Designing a minibinder for Ribonuclease VapC

The binder covers a mostly helical surface of Ribonuclease VapC from Thermoprotei, where nonpolar side chains lie among acidic and other polar ones.

Target sequence: MRIFIDTNLFVYVLLGSDEHERCYEELVSDYSLVTDVLVLDELVWVSKRKYSVPYSISLDFIDNLILPFVNVLQLGEGSWKRARDLMLKYNLKPSDALHVGLMMEEGIEIIVSEDKEFDKVEGVRRKVQSTIRVVSQS

The starting design is a 79-residue minibinder that meets this surface with its second and third helices.

Starting sequence: DDDDFEEFLDDLEDFIEDNPDDPEIASILKKVIKGFKKLQDSPDKKMKKRMFKMVVYLLASLAKKSGNDKLLKILEKYL

Computed backbone of the complex, before any changes:
Amino acid sequence: MRIFIDTNLFVYVLLGSDEHERCYEELVSDYSLVTDVLVLDELVWVSKRKYSVPYSISLDFIDNLILPFVNVLQLGEGSWKRARDLMLKYNLKPSDALHVGLMMEEGIEIIVSEDKEFDKVEGVRRKVQSTIRVVSQS
Amino acid sequence: DDDDFEEFLDDLEDFIEDNPDDPEIASILKKVIKGFKKLQDSPDKKMKKRMFKMVVYLLASLAKKSGNDKLLKILEKYL
């Protein structure tokens, strides 16, 4: 079963959170992991701007801890068209709408995220990254 | 440690050579090797050691998922 990984799990693993490291290990064991190129962009920028992590460290993290274990999907016009409708329907921020748009295009139903905004989206289930449980479906 | 890093790379390269009929694992290990060669040049020794340990744990999780006992055996040296 494929499962989409949102940015902040990777951020916490990069920052050295034992709890999130164990969560990531369990996800690799239990699922086929997917993310998108925008998550990589967000990871690098957020890590630098919020946590003062230099590019060299974030890029080493991506090369060693993400790319071998996670299938990174591309965002295209199909994903954008779905994201447009999702922004209008659910008032999602554009990055979240793009992730969900891609998930719908690919038939992926579960996202690992602490962002409760995903709970509004019909057909999407959110798994809480600090503990391994599925939050209520909507 | 640098000696563990070089031994780890050698073990993974040997695994790929010795298991030519497992292209999915080989693809994953090649990505690990490529990233790790770049990581060897990193000046941050603490981050290097932490990322090395995490890679070993993630590979072990993947090997467990696929039932790859040969890979698990190799990784035990580094756990």

All structures and binding effects described here are computed predictions, and none has been measured. Each mutant is made from the best design so far and compared with it. Target residues are labelled as such, and all others belong to the binder.

1. Problem: What does K31I+K38M do in helix 2? Solution: It comes out far behind in the prediction and is dropped. Ile31 keeps the lysine's contact with target Pro68 and adds target Leu67, but Met38 only grazes target Asp63, with which Lys38 forms a salt bridge. Losing that charge pair may outweigh the added nonpolar contact.

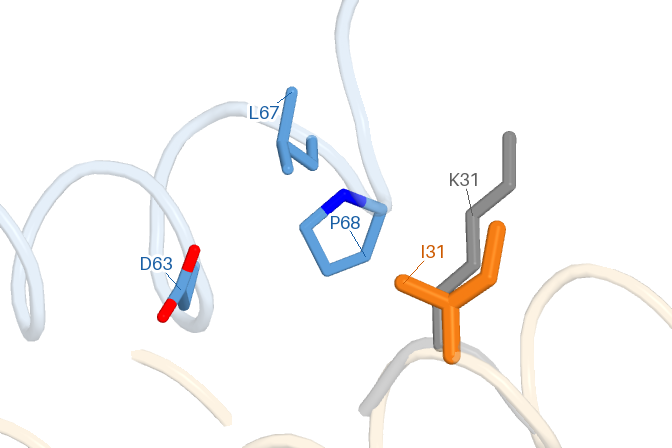
K31I near target Asp63, Leu67 and Pro68, with the old side chain gray, the new one orange and target residues blue. In every panel, a dashed line is a polar contact in that particular model; the text counts only contacts that most of the models share.

2. Problem: How does R50E+K65G fare in helix 3? Solution: The prediction is essentially unchanged, so the starting design stays. Glu50 gives up the arginine's salt bridge to target Glu21 and its hydrogen bonds to the backbone of target Val13 and Leu14. Gly65 loses a hydrogen bond to target Tyr31 and most contact with target Ser29. Ser61 now meets target Glu25, but the contacts do not explain why these losses cost so little.

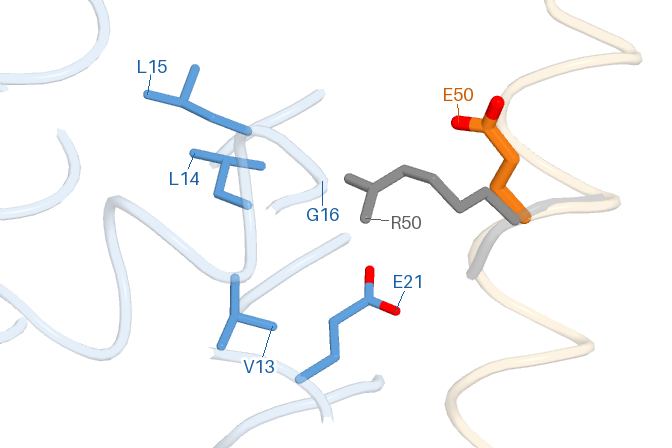
R50E beside target Val13, Leu14 and Glu21.

3. Problem: What follows from M51Q+L58R in helix 3? Solution: The predicted effect is strongly negative, and the pair is discarded. Met51 lies against target Asp60, Phe61 and Leu65, and Leu58 against target Tyr24, Glu25, Val28 and Phe69. The mutant cannot be placed reliably, so its contacts are unknown. Polar side chains probably suit these largely nonpolar patches poorly.

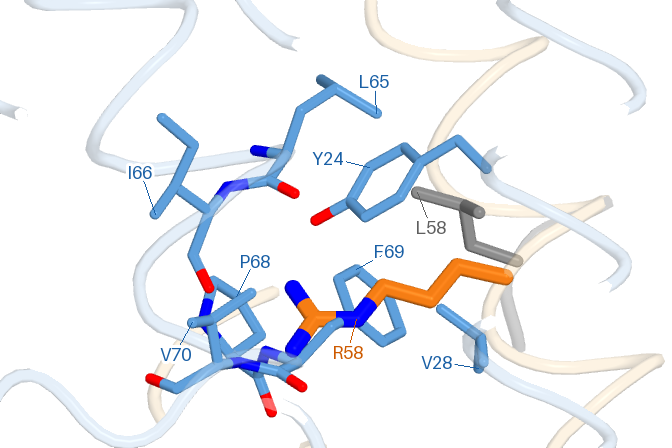
L58R, laid onto the earlier design's pose, near target Tyr24, Val28, Leu65 and Phe69.

4. Problem: Where does K38R+M51I, spanning helices 2 and 3, leave the design? Solution: It comes out ahead in the prediction and becomes the best design so far. Arg38 preserves the salt bridge to target Asp63. Ile51 keeps target Asp60 and Leu65 while trading target Phe61 for target Asn64, although Gly35 loses its backbone hydrogen bond to that asparagine. The stiffer, branched isoleucine may fit better than methionine, but either substitution could supply the gain.

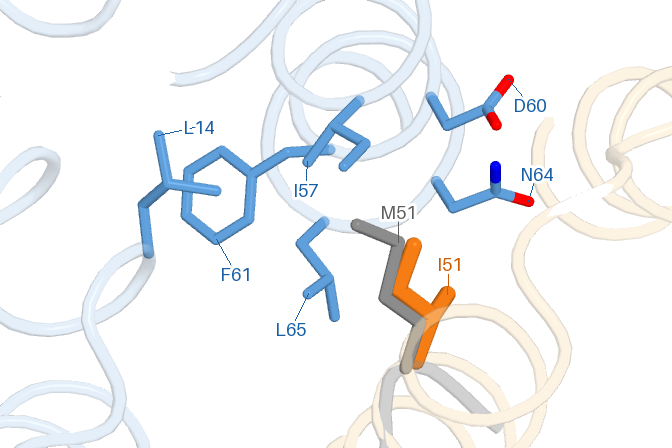
M51I among target Asp60, Phe61, Asn64 and Leu65.

5. Problem: What happens with F36Q+S61I, again one in each helix? Solution: The predicted effect is positive, and both substitutions are carried forward. Gln36 retains the backbone hydrogen bond to target Asn64 and replaces the ring's packing with a second hydrogen bond. Ile61 rests on target Glu25, Val28 and Ser29, a patch that serine hardly reaches. Gly35 also recovers its bond, while Lys65 exchanges a salt bridge for bonds to the target backbone. Fuller packing and better polar pairing may both contribute.

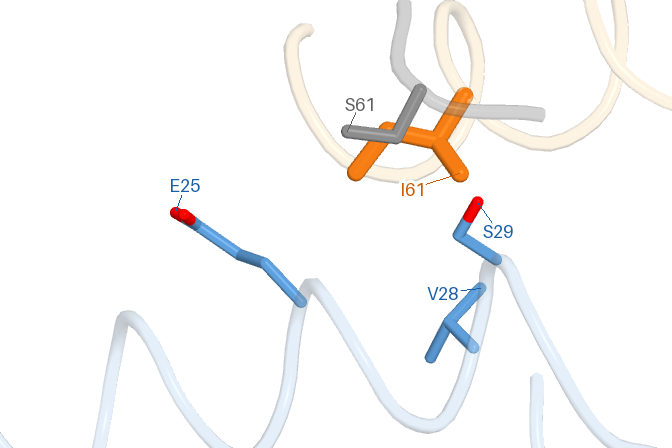
S61I facing target Glu25, Val28 and Ser29.

6. Problem: Does M47E+Y57R in helix 3 shift the result? Solution: It comes out about level in the prediction and is not kept. Glu47 touches target Ile57 as methionine does. Arg57 replaces the tyrosine's packing against target Glu25 with salt bridges to target Glu21 and Glu25. The cost of pulling charges away from water may cancel their attraction.

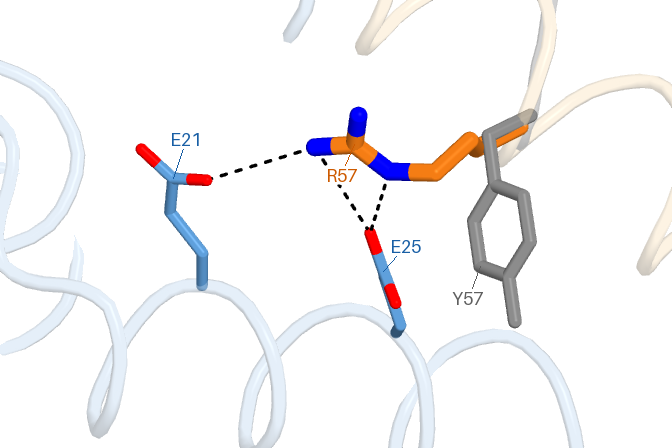
Y57R with target Glu21 and Glu25.

7. Problem: How does L39K+L62F, in helices 2 and 3, compare? Solution: This mutant falls far behind in the prediction and is dropped. Lys39 lies against target Asp60 like the leucine, without forming a salt bridge. Phe62 loses the leucine's contacts with target Val28 and Phe69, perhaps because the ring does not fit. New contacts from Gln40 to target Ser56 and Asp60 evidently do not compensate.

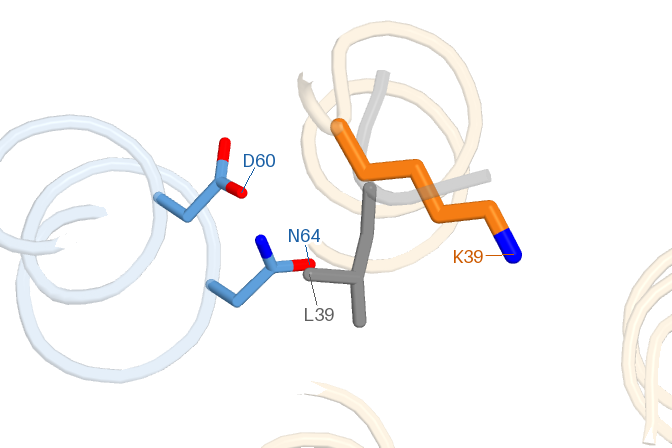
L39K near target Asp60 and Asn64.

8. Problem: What is the effect of R38E+K65F, also across the two helices? Solution: It is strongly negative in the prediction, so neither stays. Glu38 turns the salt bridge with target Asp63 into a meeting of like charges. Phe65 still touches target Ser29 but cannot hydrogen-bond to the backbone of target Val28 and Tyr31. Mutant 2 tolerates losing Lys65, which points toward repulsion at 38, though the bulky ring could also matter.

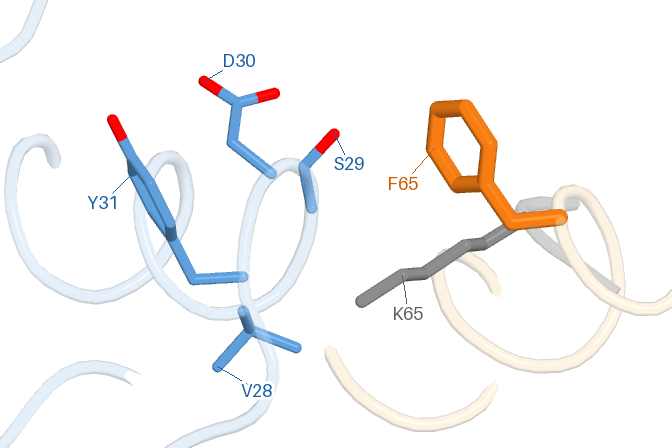
K65F alongside target Val28, Ser29, Asp30 and Tyr31.

9. Problem: How does helix 2 take Q36E+L39G? Solution: The prediction puts the pair far behind, and it is set aside. Glu36 keeps only the backbone bond to target Asn64, and Gly39 loses most of the leucine's contact with target Asp60. Glycine may also loosen the helix, while glutamate adds negative charge near an acidic surface.

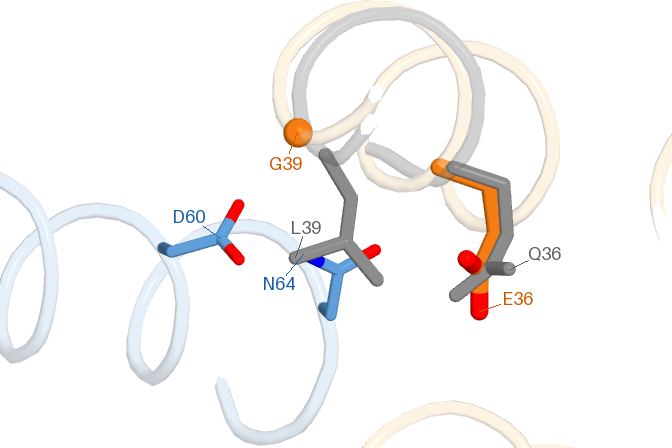
Q36E+L39G opposite target Asp60 and Asn64.

10. Problem: What about Q36A+V55M, in helices 2 and 3? Solution: The predicted effect is neutral, and the best design so far stands. Ala36 loses the side-chain hydrogen bond to target Asn64 but keeps the backbone one. Met55 reaches target Phe69 in place of the valine's partners, target Asn64 and Leu65. The glutamine's extra bond seems dispensable, unless new packing offsets its loss.

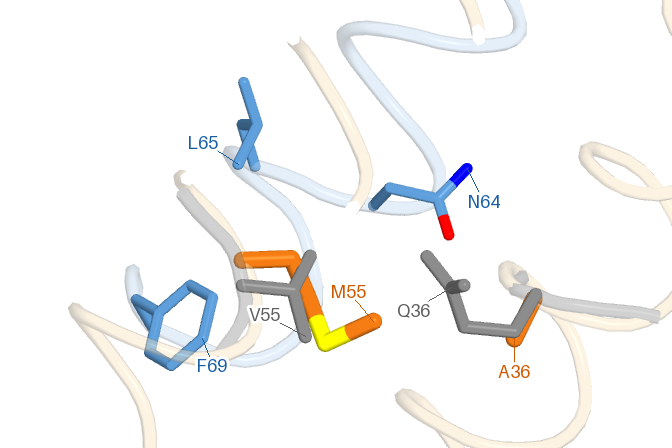
Q36A+V55M with target Asn64, Leu65 and Phe69.

11. Problem: What comes of G35A+L39F in helix 2? Solution: The mutant comes out behind in the prediction and is not adopted. Ala35 presses against target Asp63 and Asn64 but lacks the glycine's backbone bond to the latter. Phe39 still meets target Asp60, while Ile51 no longer does. The added bulk may disturb the helix's close approach.

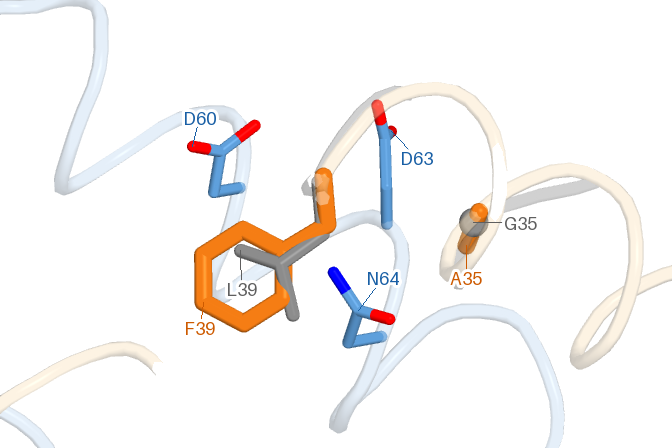
G35A+L39F beside target Asp60, Asp63 and Asn64.

12. Problem: How does I51A+L58D perform in helix 3? Solution: A large negative effect is predicted, and the pair is discarded. Ala51 is too short to maintain the isoleucine's packing against target Asp60, Asn64 and Leu65. Asp58 keeps target Phe69, loses target Tyr24 and Val28, and brings its charge close to target Glu25. Lost packing and repulsion probably combine.

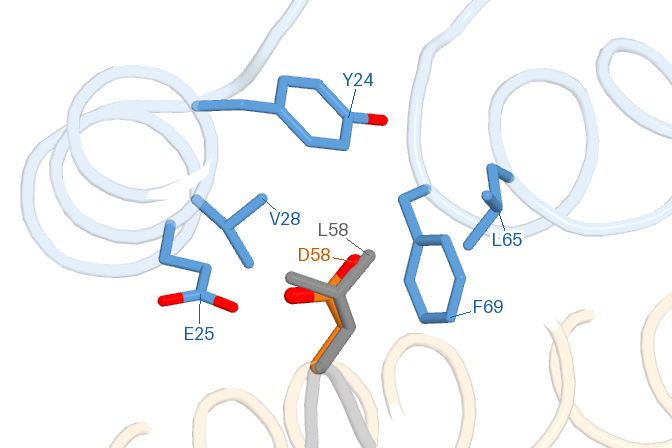
L58D among target Tyr24, Glu25, Val28 and Phe69.

13. Problem: Which way does Y57S+L59F, in the same helix, move the design? Solution: It lands behind in the prediction, so neither is kept. Ser57 hydrogen-bonds to target Glu25 instead of covering it with a ring, and Phe59 meets target Phe69 as leucine does. Less coverage at 57 or crowding at 59 could be responsible, but the contacts do not settle which.

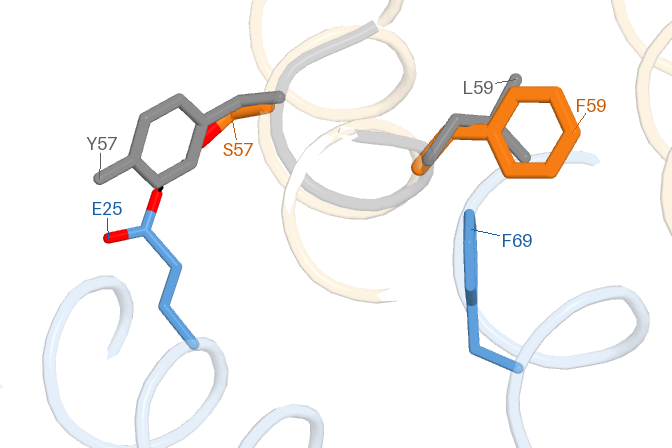
Y57S+L59F near target Glu25 and Phe69.

14. Problem: What results from V32S+L39D in helix 2? Solution: The predicted effect is strongly negative, and the mutant is dropped. Ser32 trades the valine's contact with target Pro68 for a hydrogen bond to target Asn64. Asp39 replaces the leucine on target Asp60 with a like charge. Gly35 and Gln36 both lose their backbone bonds to target Asn64, suggesting that the helix shifts.

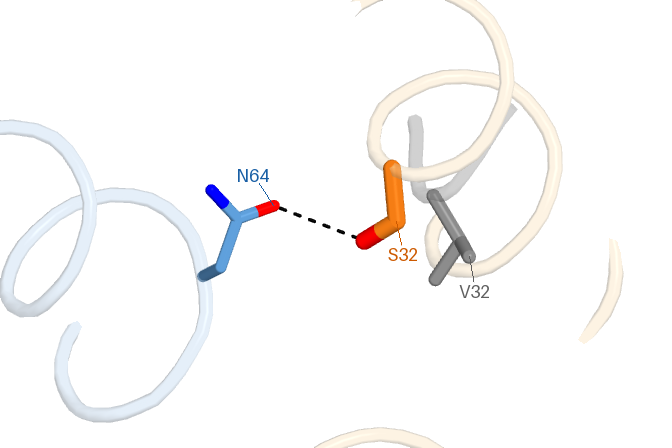
V32S near target Asn64, with the old binder laid onto the new pose.

15. Problem: Where does R50L+V55S, in helix 3, finish? Solution: It comes out behind in the prediction and goes no further. Leu50 loses the arginine's links to target Val13, Leu14 and Glu21, while Ser55 only skims target Asn64 and Leu65, where valine sits closely. Mutant 2 tolerates losing those arginine links, so reduced packing at 55 is the likelier cause.

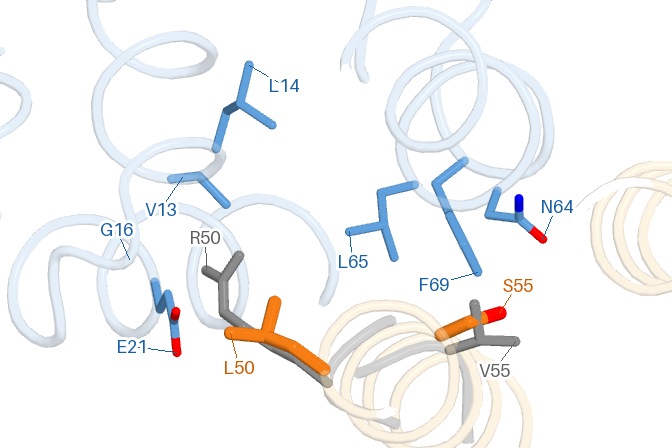
R50L+V55S with target Val13, Leu14, Glu21, Asn64 and Leu65.

16. Problem: How does helix 3 respond to I51E+L62R? Solution: The pair trails far behind in the prediction and is set aside. Glu51 loses target Asp60, keeps target Leu65 and hydrogen-bonds to target Asn64. Arg62 retains the leucine's partners, target Val28 and Phe69. Since most contacts survive, the penalty plausibly comes from placing charges against nonpolar side chains.

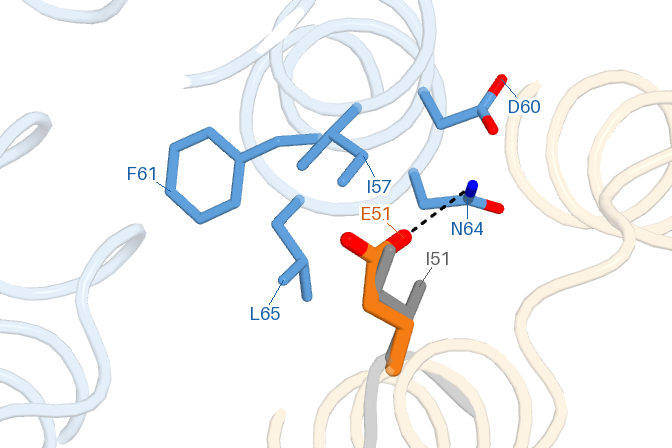
I51E among target Asp60, Phe61, Asn64 and Leu65.

17. Problem: What does D44M+L58V, in a loop and helix 3, bring? Solution: Its predicted effect is negative, and it is not kept. Met44 settles against target Ile57, which aspartate scarcely reaches. Val58 holds target Val28 and Phe69 but loses target Tyr24 and Glu25. Position 58 appears to need leucine's reach as well as its nonpolar character.

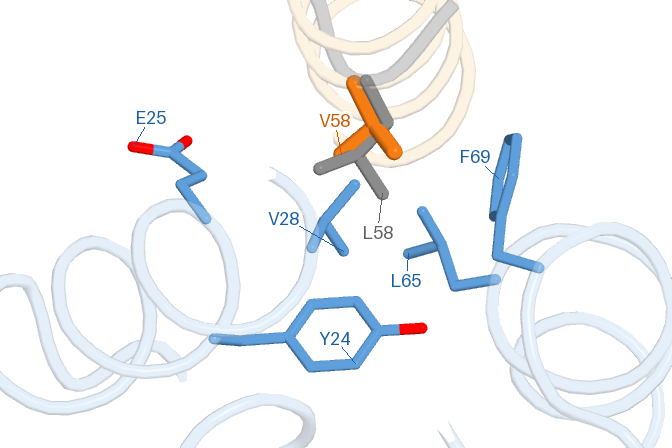
L58V facing target Tyr24, Glu25, Val28 and Phe69.

18. Problem: How does L58P+K65F fare in helix 3? Solution: The prediction leaves it far behind, and it is discarded. Pro58 loses target Tyr24 and Glu25, Phe65 loses the lysine's bonds to the target backbone, and Ile51 parts from target Leu65. Proline lacks a backbone hydrogen-bond donor and may distort the helix.

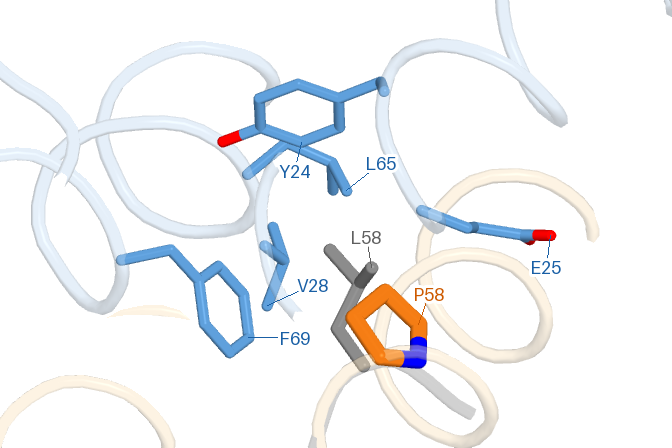
L58P near target Tyr24, Glu25, Val28 and Phe69.

19. Problem: What is the outcome of I28T+I74V, in helices 2 and 4? Solution: The prediction is about even, so neither is adopted. Thr28 sits more closely against target Pro68 than isoleucine does, and position 74 makes no lasting target contact with either side chain. Both positions seem peripheral.

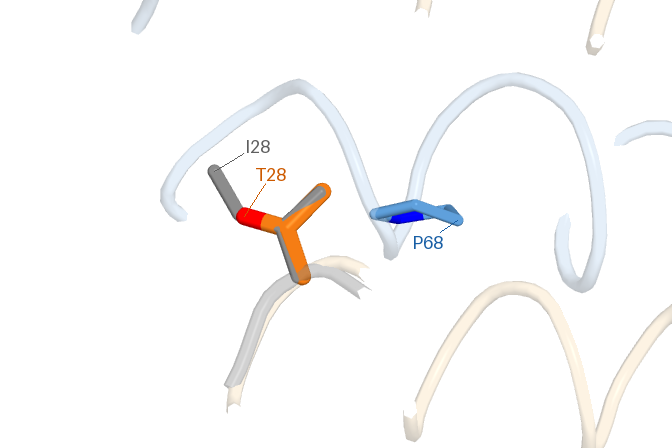
I28T beside target Pro68.

The best design overall is mutant 5, which carries F36Q+K38R+M51I+S61I. It comes out far ahead of the start in the prediction, with a confidently modelled interface.

Final sequence: DDDDFEEFLDDLEDFIEDNPDDPEIASILKKVIKGQKRLQDSPDKKMKKRIFKMVVYLLAILAKKSGNDKLLKILEKYL

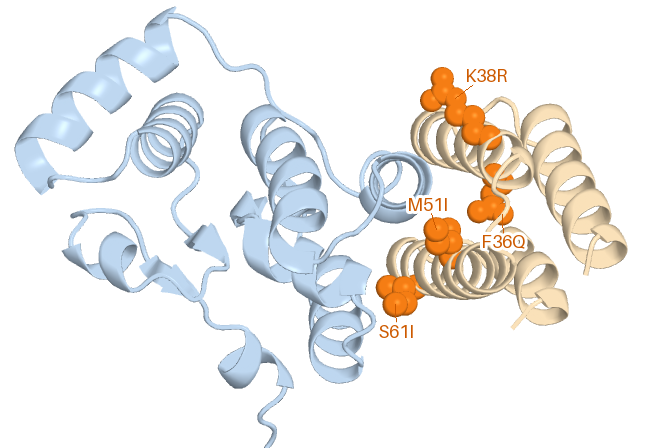
The whole final complex, with the target pale blue, the binder pale orange and the side chains that differ from the start as orange spheres.

The predictions favor a nonpolar face on helix 3. Ile51 and Val55 cover target Asn64 and Leu65, Leu58 spans target Tyr24, Glu25, Val28 and Phe69, and Leu59, Ile61 and Leu62 extend the coverage around target Val28 and Phe69. On helix 2, they favor Val32 against target Pro68, backbone hydrogen bonds from Gly35 and Gln36 to target Asn64, a positive side chain at 38 for target Asp63, and leucine at 39 over target Asp60. Positions 28, 36, 47, 50, 55, 57 and 65 each tolerate at least one alternative. Because the substitutions come in pairs, all these individual preferences are inferences.

The predictions disfavor acids at 38, 39 or 58 beside the target's own acids, charges at 51, 58 or 62, and shortened side chains at 39, 51, 55 or 58. They also argue against proline at 58 and phenylalanine at 39, 59, 62 or 65.